Scientist: The target is the ARID domain of Sol1, a subunit of the SWI/SNF chromatin-remodeling complex of Schizosaccharomyces pombe.

Its sequence is: AASFDKFMVSLISFMEKRGTPIKSYPQINNTPINLMMLYALVMRAGGSRQVSAHNFWPKISASLGFPSPDAISLLIQYYNSYLLPYEEAWL

The starting design, a 70-residue minibinder, is: MKRKYSKEEIIRMLEEASKKGLFAFIETLDRIFENHTKEEIKEIFSDPEIQEALAKLSFGNRHILNALLA

Co-folded model of the target and the binder:
């Protein structure tokens, strides 16, 4: 979709300029994580610190199609590596 | 189905989608982006009436839109 493509161009460019280029797209059990929606859900809640402080990660994971508790820790790890630097640049 | 949306249509679309939640808002942005050129999108989101409508959206919806327009 057009919004996803616009987001990914911005994120990829940002990470390249930062010196931490994205080398592979993250997935859980062979299902790609929608990085744009993950970011949007986290930022809607006020950022990753707020999400962690209020334990919103399970709800966010379920909204993305990963309701299993096993997926939550992977989702957090992927957020921190792919999106947290981008979040910090906006905040 | 590809077509251009009027200013009033875009305002209505954004307001209605924001009431339904983040996923509906993103889907609506996709329709707008798919039916307009880059130049048209810049013009649309610079328009004072559109800007006024955007100011009424939640912080989350405004933030995502700003990130997509950057």
């Amino acid at each position: 979709a057009a919004s996803f493509d616009k987001f990914m161009v911005s994120l990829i460019s940002f990470m390249e300029k930062r010196g931490t280029p994205i080398k592979s797209y993250p997935q859980i059990n062979n299902t790609p994580i929608n990085l744009m929606m993950l970011y949007a859900l986290v930022m809607r809640a006020g950022g990753s610190r707020q999400v962690s402080a209020h334990n919103f990660w399970p709800k966010i994971s379920a909204s993305l199609g990963f309701p299993s508790p096993d997926a939550i820790s992977l989702l957090i790890q992927y957020y921190n590596s792919y999106l947290l630097p981008y979040e910090e640049a906006w905040l | 189905m590809k077509r251009k949306y009027s200013k009033e249509e875009i305002i209505r679309m954004l307001e209605e989608a924001s009431k339904k939640g983040l996923f509906a808002f993103i889907e609506t942005l996709d329709r707008i982006f798919e039916n307009h050129t880059k130049e048209e999108i810049k013009e649309i989101f610079s328009d004072p009436e559109i800007q006024e409508a955007l100011a009424k959206l939640s912080f989350g919806n405004r933030h995502i839109l700003n990130a997509l327009l950057a």

What is the site like?

Colleague: It is mostly helical. The target offers a largely hydrophobic surface, including Phe7, Met37, Tyr39, Ala40, Leu41, Met43 and Trp90, along with polar Ser3, Lys6 and Arg44. The binder meets it with helices 2 and 5. All the structures and effects here are computed predictions, untested by experiment. Each design is compared with the baseline, meaning the best design so far.

Scientist: Binder Ser58, in a loop, has no lasting contact with the target. Is predicted binding enhanced by the Ser58Asn swap?

Colleague: No, essentially unaltered. Asn58 only grazes target Arg44, probably too lightly to matter, while contacts elsewhere come and go. The start remains the baseline.

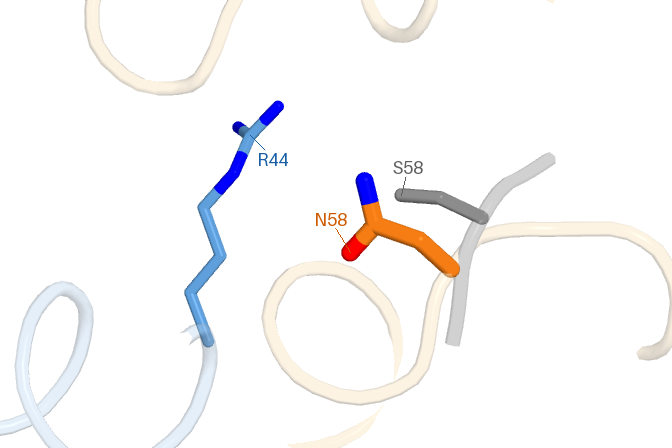
Ser58Asn near target Arg44, with the old side chain gray, the new one orange and the target's residue blue. Each close-up shows one of several predicted models, with close polar atoms joined by dashes; the description keeps to bonds found in a majority of the models.

Scientist: Binder Leu22, in helix 2, rests against target Met37, Ala40, Leu41 and Arg44. His63, in helix 5, hydrogen-bonds to target Tyr39 and also touches Met43 and Trp90. Is modelled binding better after Leu22Ala + His63Glu, or not?

Colleague: Not. It's predicted to be worse, and the binder cannot be placed reliably. Alanine removes most of a hydrophobic side chain, and glutamate replaces a ring with a negative charge. Either could be responsible.

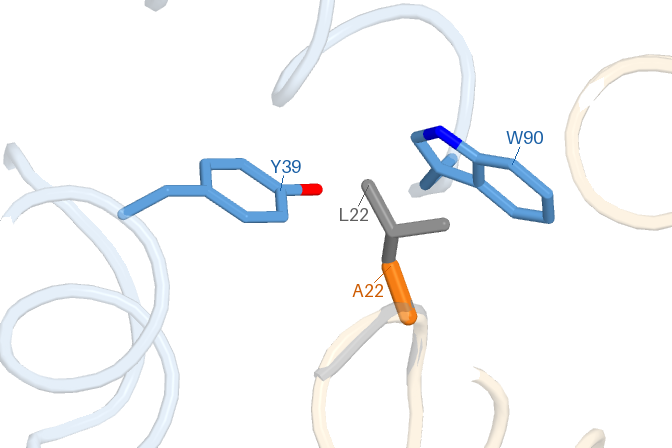
Leu22Ala, with the old binder laid onto the new pose and target Tyr39 and Trp90 drawn.

Scientist: Ile26, in binder helix 2, leans on target Met37. Should Ile26Thr be considered a downgrade from the baseline?

Colleague: Yes, a predicted downgrade. The new contacts are uncertain, but threonine is smaller and more polar, so it probably makes a poorer partner for methionine.

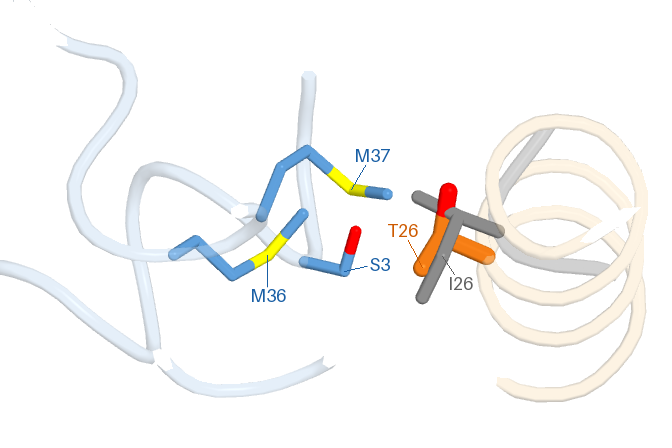
Ile26Thr with target Ser3, Met36 and Met37.

Scientist: In binder helix 5, Phe59 brushes target Met43, and Leu68 sits against target Ser3 and Phe7. Does Phe59Tyr + Leu68Tyr show enhanced predicted affinity over the baseline?

Colleague: No, diminished, and the pose is unreliable. Tyrosine may be too bulky at 68, or its hydroxyl unwelcome at 59; the two effects cannot be separated.

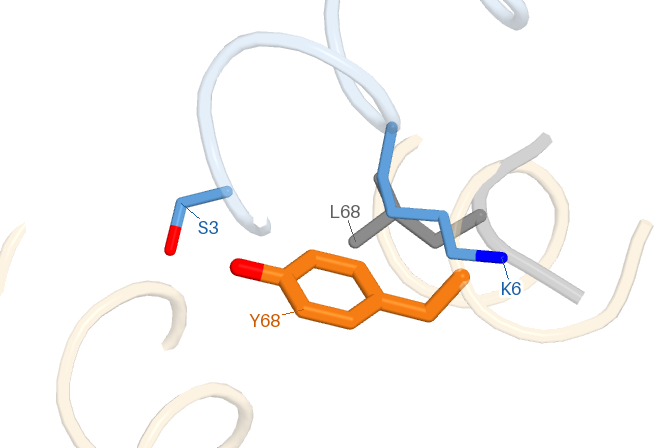
Leu68Tyr, with the old binder laid onto the new pose and target Ser3 and Lys6 drawn.

Scientist: Glu27Arg + Phe59Arg replaces that same phenylalanine and a helix 2 glutamate with no regular target partner. Is it a stronger or weaker binder than the baseline?

Colleague: Weaker, by prediction, with no trustworthy placement. Both swaps make the binder more positive, which might be unfavorable at a site bearing Lys6 and Arg44, but neither can be singled out.

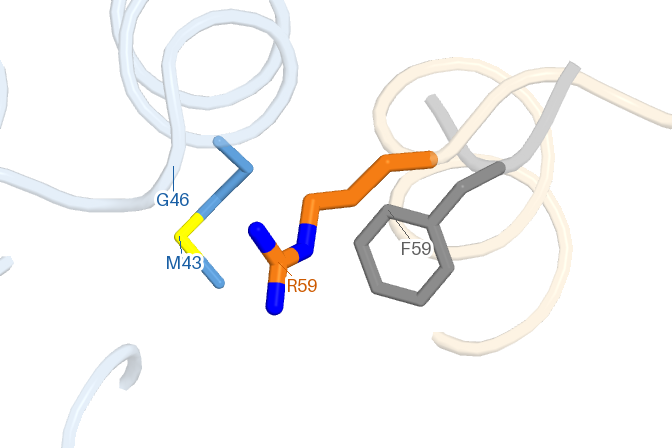
Phe59Arg with target Met43 and Gly46.

Scientist: Phe23, in binder helix 2, lies against target Met37. Is computed binding gained or reduced with Phe23Lys?

Colleague: Neither; it's unchanged. That suggests the ring is dispensable, though the pose is too uncertain to say what lysine does. The baseline is still the start.

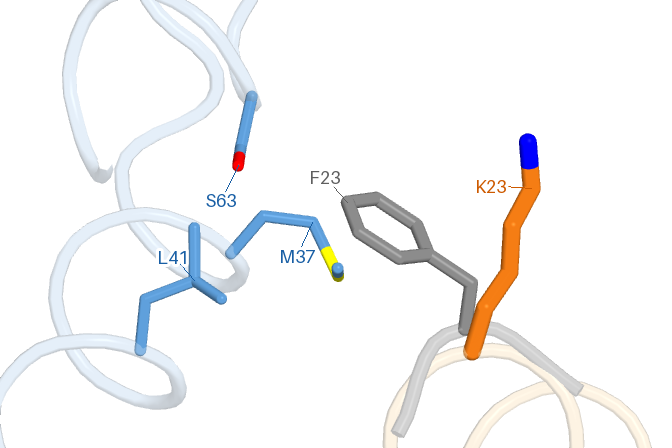
Phe23Lys with target Met37, Leu41 and Ser63.

Scientist: Ala67, in binder helix 5, touches target Trp90. Is predicted binding enhanced by Ala67Ile?

Colleague: Yes, greatly enhanced. Ile67 keeps Trp90 and reaches target Tyr39 and Tyr86, while binder Leu68 adds contact with target Lys6. The larger hydrophobic side chain probably fills space among the aromatic rings that alanine's methyl leaves empty. This design becomes the baseline.

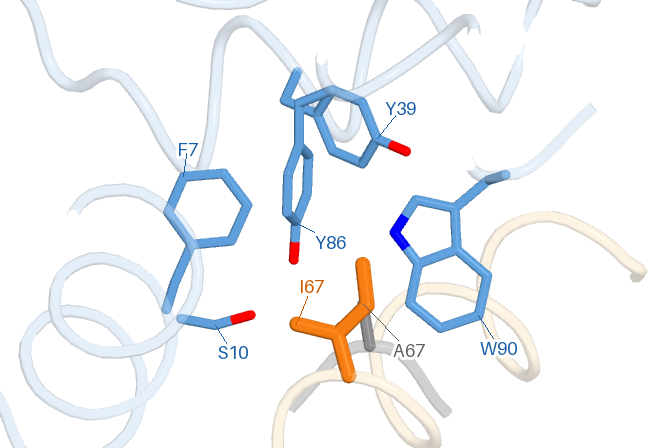
Ala67Ile with target Phe7, Ser10, Tyr39, Tyr86 and Trp90.

Scientist: Asn61, also in binder helix 5, makes no consistent contact with the target. Is modelled binding better after Asn61Asp, or not?

Colleague: Better, yes, though only slightly. Asp61 forms a salt bridge with target Arg44, while binder Phe23 loses contact with target Leu41. Aspartate adds a complementary charge at nearly the same size, which likely explains the gain. It joins Ile67 in the baseline.

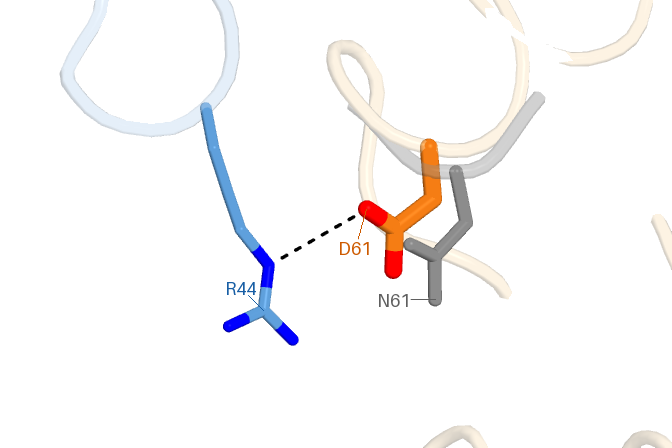
Asn61Asp with target Arg44.

Scientist: Its neighbor in the helix, Gly60, just skims target Met43 and Arg44. Should Gly60Leu be considered a downgrade from the baseline?

Colleague: No, the prediction is essentially a lateral move. Leu60 settles against both residues, but the Asp61 salt bridge goes, as do the contacts of binder Leu22 with Arg44 and binder His63 with Met43. Gains and losses seem to cancel, and glycine stays.

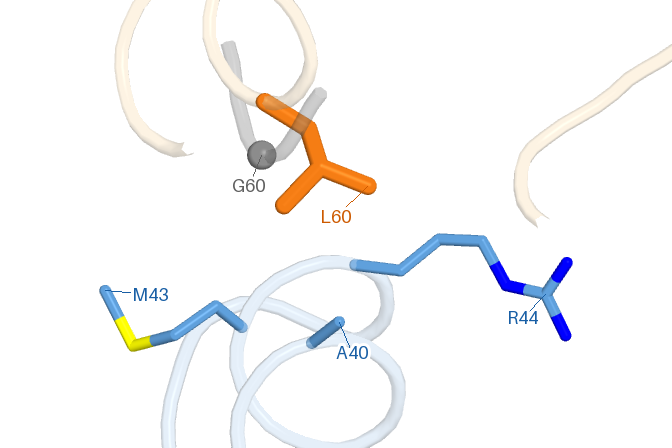
Gly60Leu with target Ala40, Met43 and Arg44.

Scientist: Back to binder Phe23, resting on target Met37. Does Phe23Met show enhanced predicted affinity over the baseline?

Colleague: No, comparable. Met23 hardly reaches Met37. The backbone of binder Lys20 gains a hydrogen bond to target Arg44, while binder Ile26 and Phe33 lose touch with target Met37 and Ala2, respectively. Again the ring appears to contribute little. The swap is not kept.

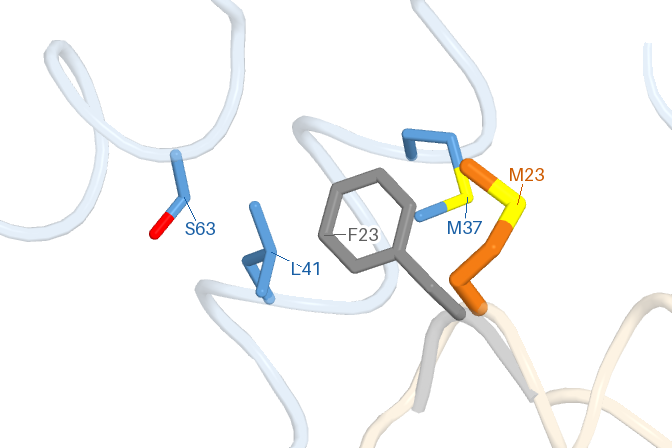
Phe23Met with target Met37, Leu41 and Ser63.

Scientist: Gly60Asp changes the binder glycine that lightly touches target Met43 and Arg44. Is this design a stronger or weaker binder than the baseline?

Colleague: Much weaker, as modelled. Asp60 lies against Arg44 without forming a salt bridge. Binder Phe23 regains target Leu41, but binder Leu22, His63 and Ile67 lose target Arg44, Met43 and Tyr86, respectively. Since leucine is tolerated here, size alone is an unlikely cause. An unpaired charge at the interface, next to binder Asp61, is more plausible.

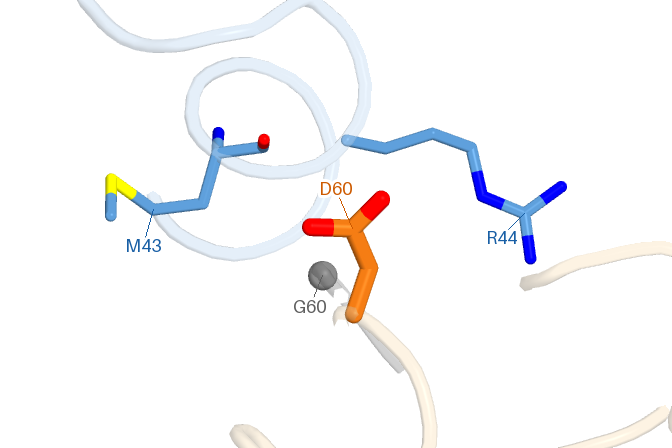
Gly60Asp with target Met43 and Arg44.

Scientist: Asp30, in binder helix 2, hydrogen-bonds to the backbone of target Ala2 and Ser3 and to the Ser3 side chain. Is computed binding gained or reduced with Asp30Tyr?

Colleague: Reduced, and sharply, with no dependable pose. A small carboxylate suits the exposed backbone amides at the start of a helix, and bulky, neutral tyrosine probably cannot reproduce those bonds.

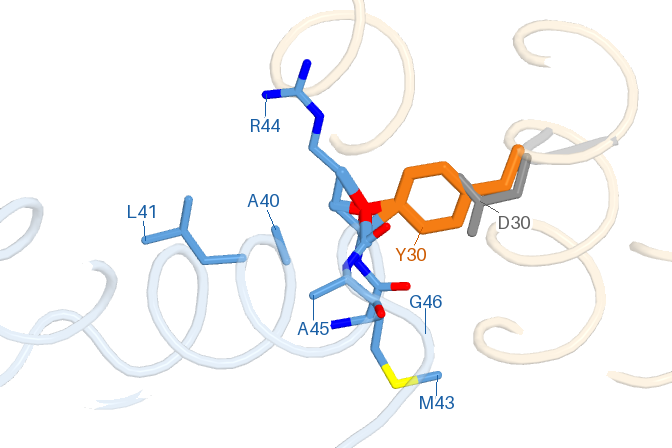
Asp30Tyr, with the old binder laid onto the new pose and target Ala40, Leu41 and Met43 through Gly46 drawn.

Scientist: In the baseline, binder Phe23 contacts target Met37, and loop residue Ser58 now brushes target Arg44. Is predicted binding enhanced by Phe23Lys + Ser58Asn?

Colleague: Yes, enhanced, and both swaps enter the baseline. Lys23 only grazes Met37 and Asn58 only grazes Arg44, so the contacts don't explain it. Each swap alone is neutral in the starting design. The gain could depend on their pairing, or on Ile67 and Asp61 now being present.

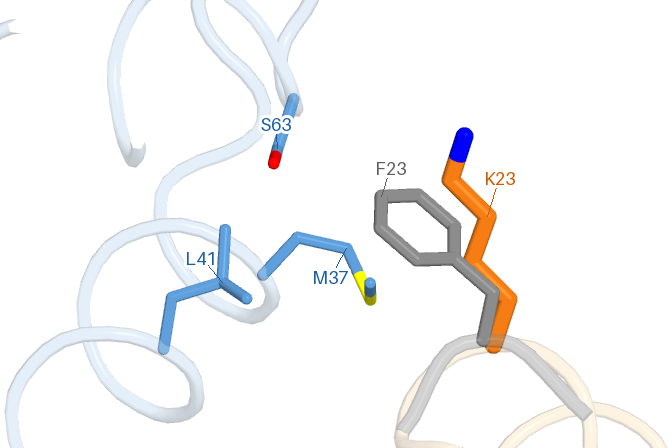
Phe23Lys with target Met37, Leu41 and Ser63.

Scientist: In binder helix 2, Leu22 sits among target Met37, Ala40, Leu41 and Arg44, and Ile26 now meets both Met36 and Met37. Is modelled binding better after Leu22Gln + Ile26Val, or not?

Colleague: Not. It's predicted to be far worse. Both positions keep their partners, and Gln22 even hydrogen-bonds to target Arg44 and the Ala40 backbone. Binder Phe59 also gains target Met43. However, binder Asp30 loses its bond to target Ala2, and binder Phe33 comes away from Ala2 and Ser3. Burying a polar amide may cost more than its bonds repay, or the shorter valine may shift the helix; neither swap is isolated.

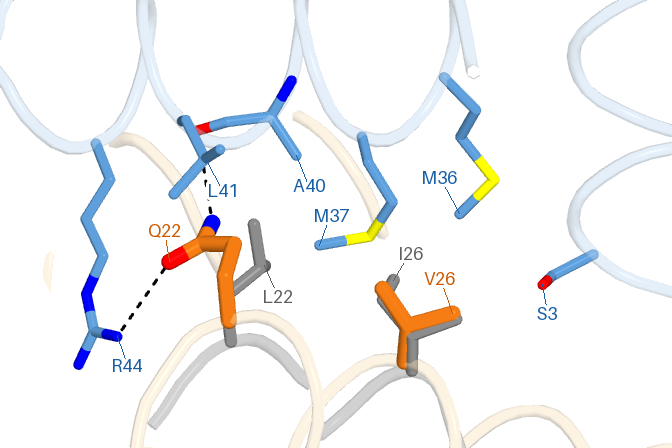
Leu22Gln + Ile26Val with target Ser3, Met36, Met37, Ala40, Leu41 and Arg44.

Scientist: Which design ranks best overall?

Colleague: The one carrying Phe23Lys + Ser58Asn + Asn61Asp + Ala67Ile. It is predicted to bind far better than the start, and its interface is modelled with confidence.

Its sequence is: MKRKYSKEEIIRMLEEASKKGLKAFIETLDRIFENHTKEEIKEIFSDPEIQEALAKLNFGDRHILNILLA

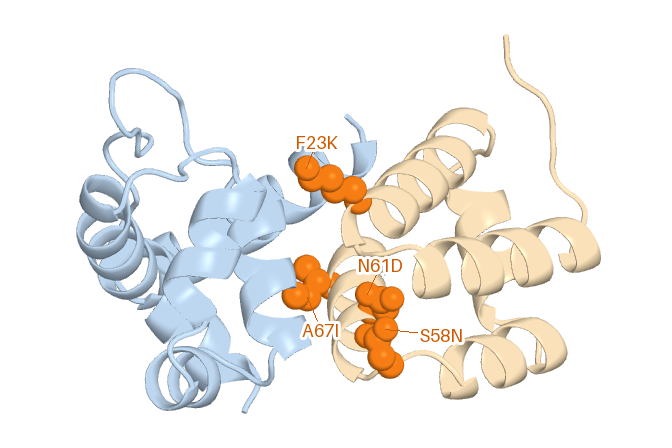
The whole final complex, with the target pale blue, the binder pale orange and the side chains that differ from the start as orange spheres.

Scientist: So what does this target want from a binder?

Colleague: The predictions favor hydrophobic packing from two helices, with a few well-placed polar groups. The clearest gain is isoleucine at binder position 67, against target Tyr39, Tyr86 and Trp90. Binder His63, Ile64 and Leu68 complete that face, though their separate contributions are unknown. On helix 2, the favored residues are nonpolar Leu22 and Ile26 around target Met37, with Phe33 lying over target Ala2, Ser3 and Lys6. Aspartate is favored at binder position 30, for its hydrogen bonds to Ala2 and Ser3, and more mildly at 61, opposite target Arg44. Binder Lys23 and Asn58 help as a pair in this setting, for unclear reasons.

The predictions argue against threonine at binder position 26, tyrosine at 30 and aspartate at 60, where merely being near an arginine does not secure a salt bridge. They also disfavor the paired swaps that make 22 small or polar, put tyrosines at 59 and 68, or put arginines at 27 and 59. Added contacts seem most useful when the existing packing and hydrogen bonds largely survive.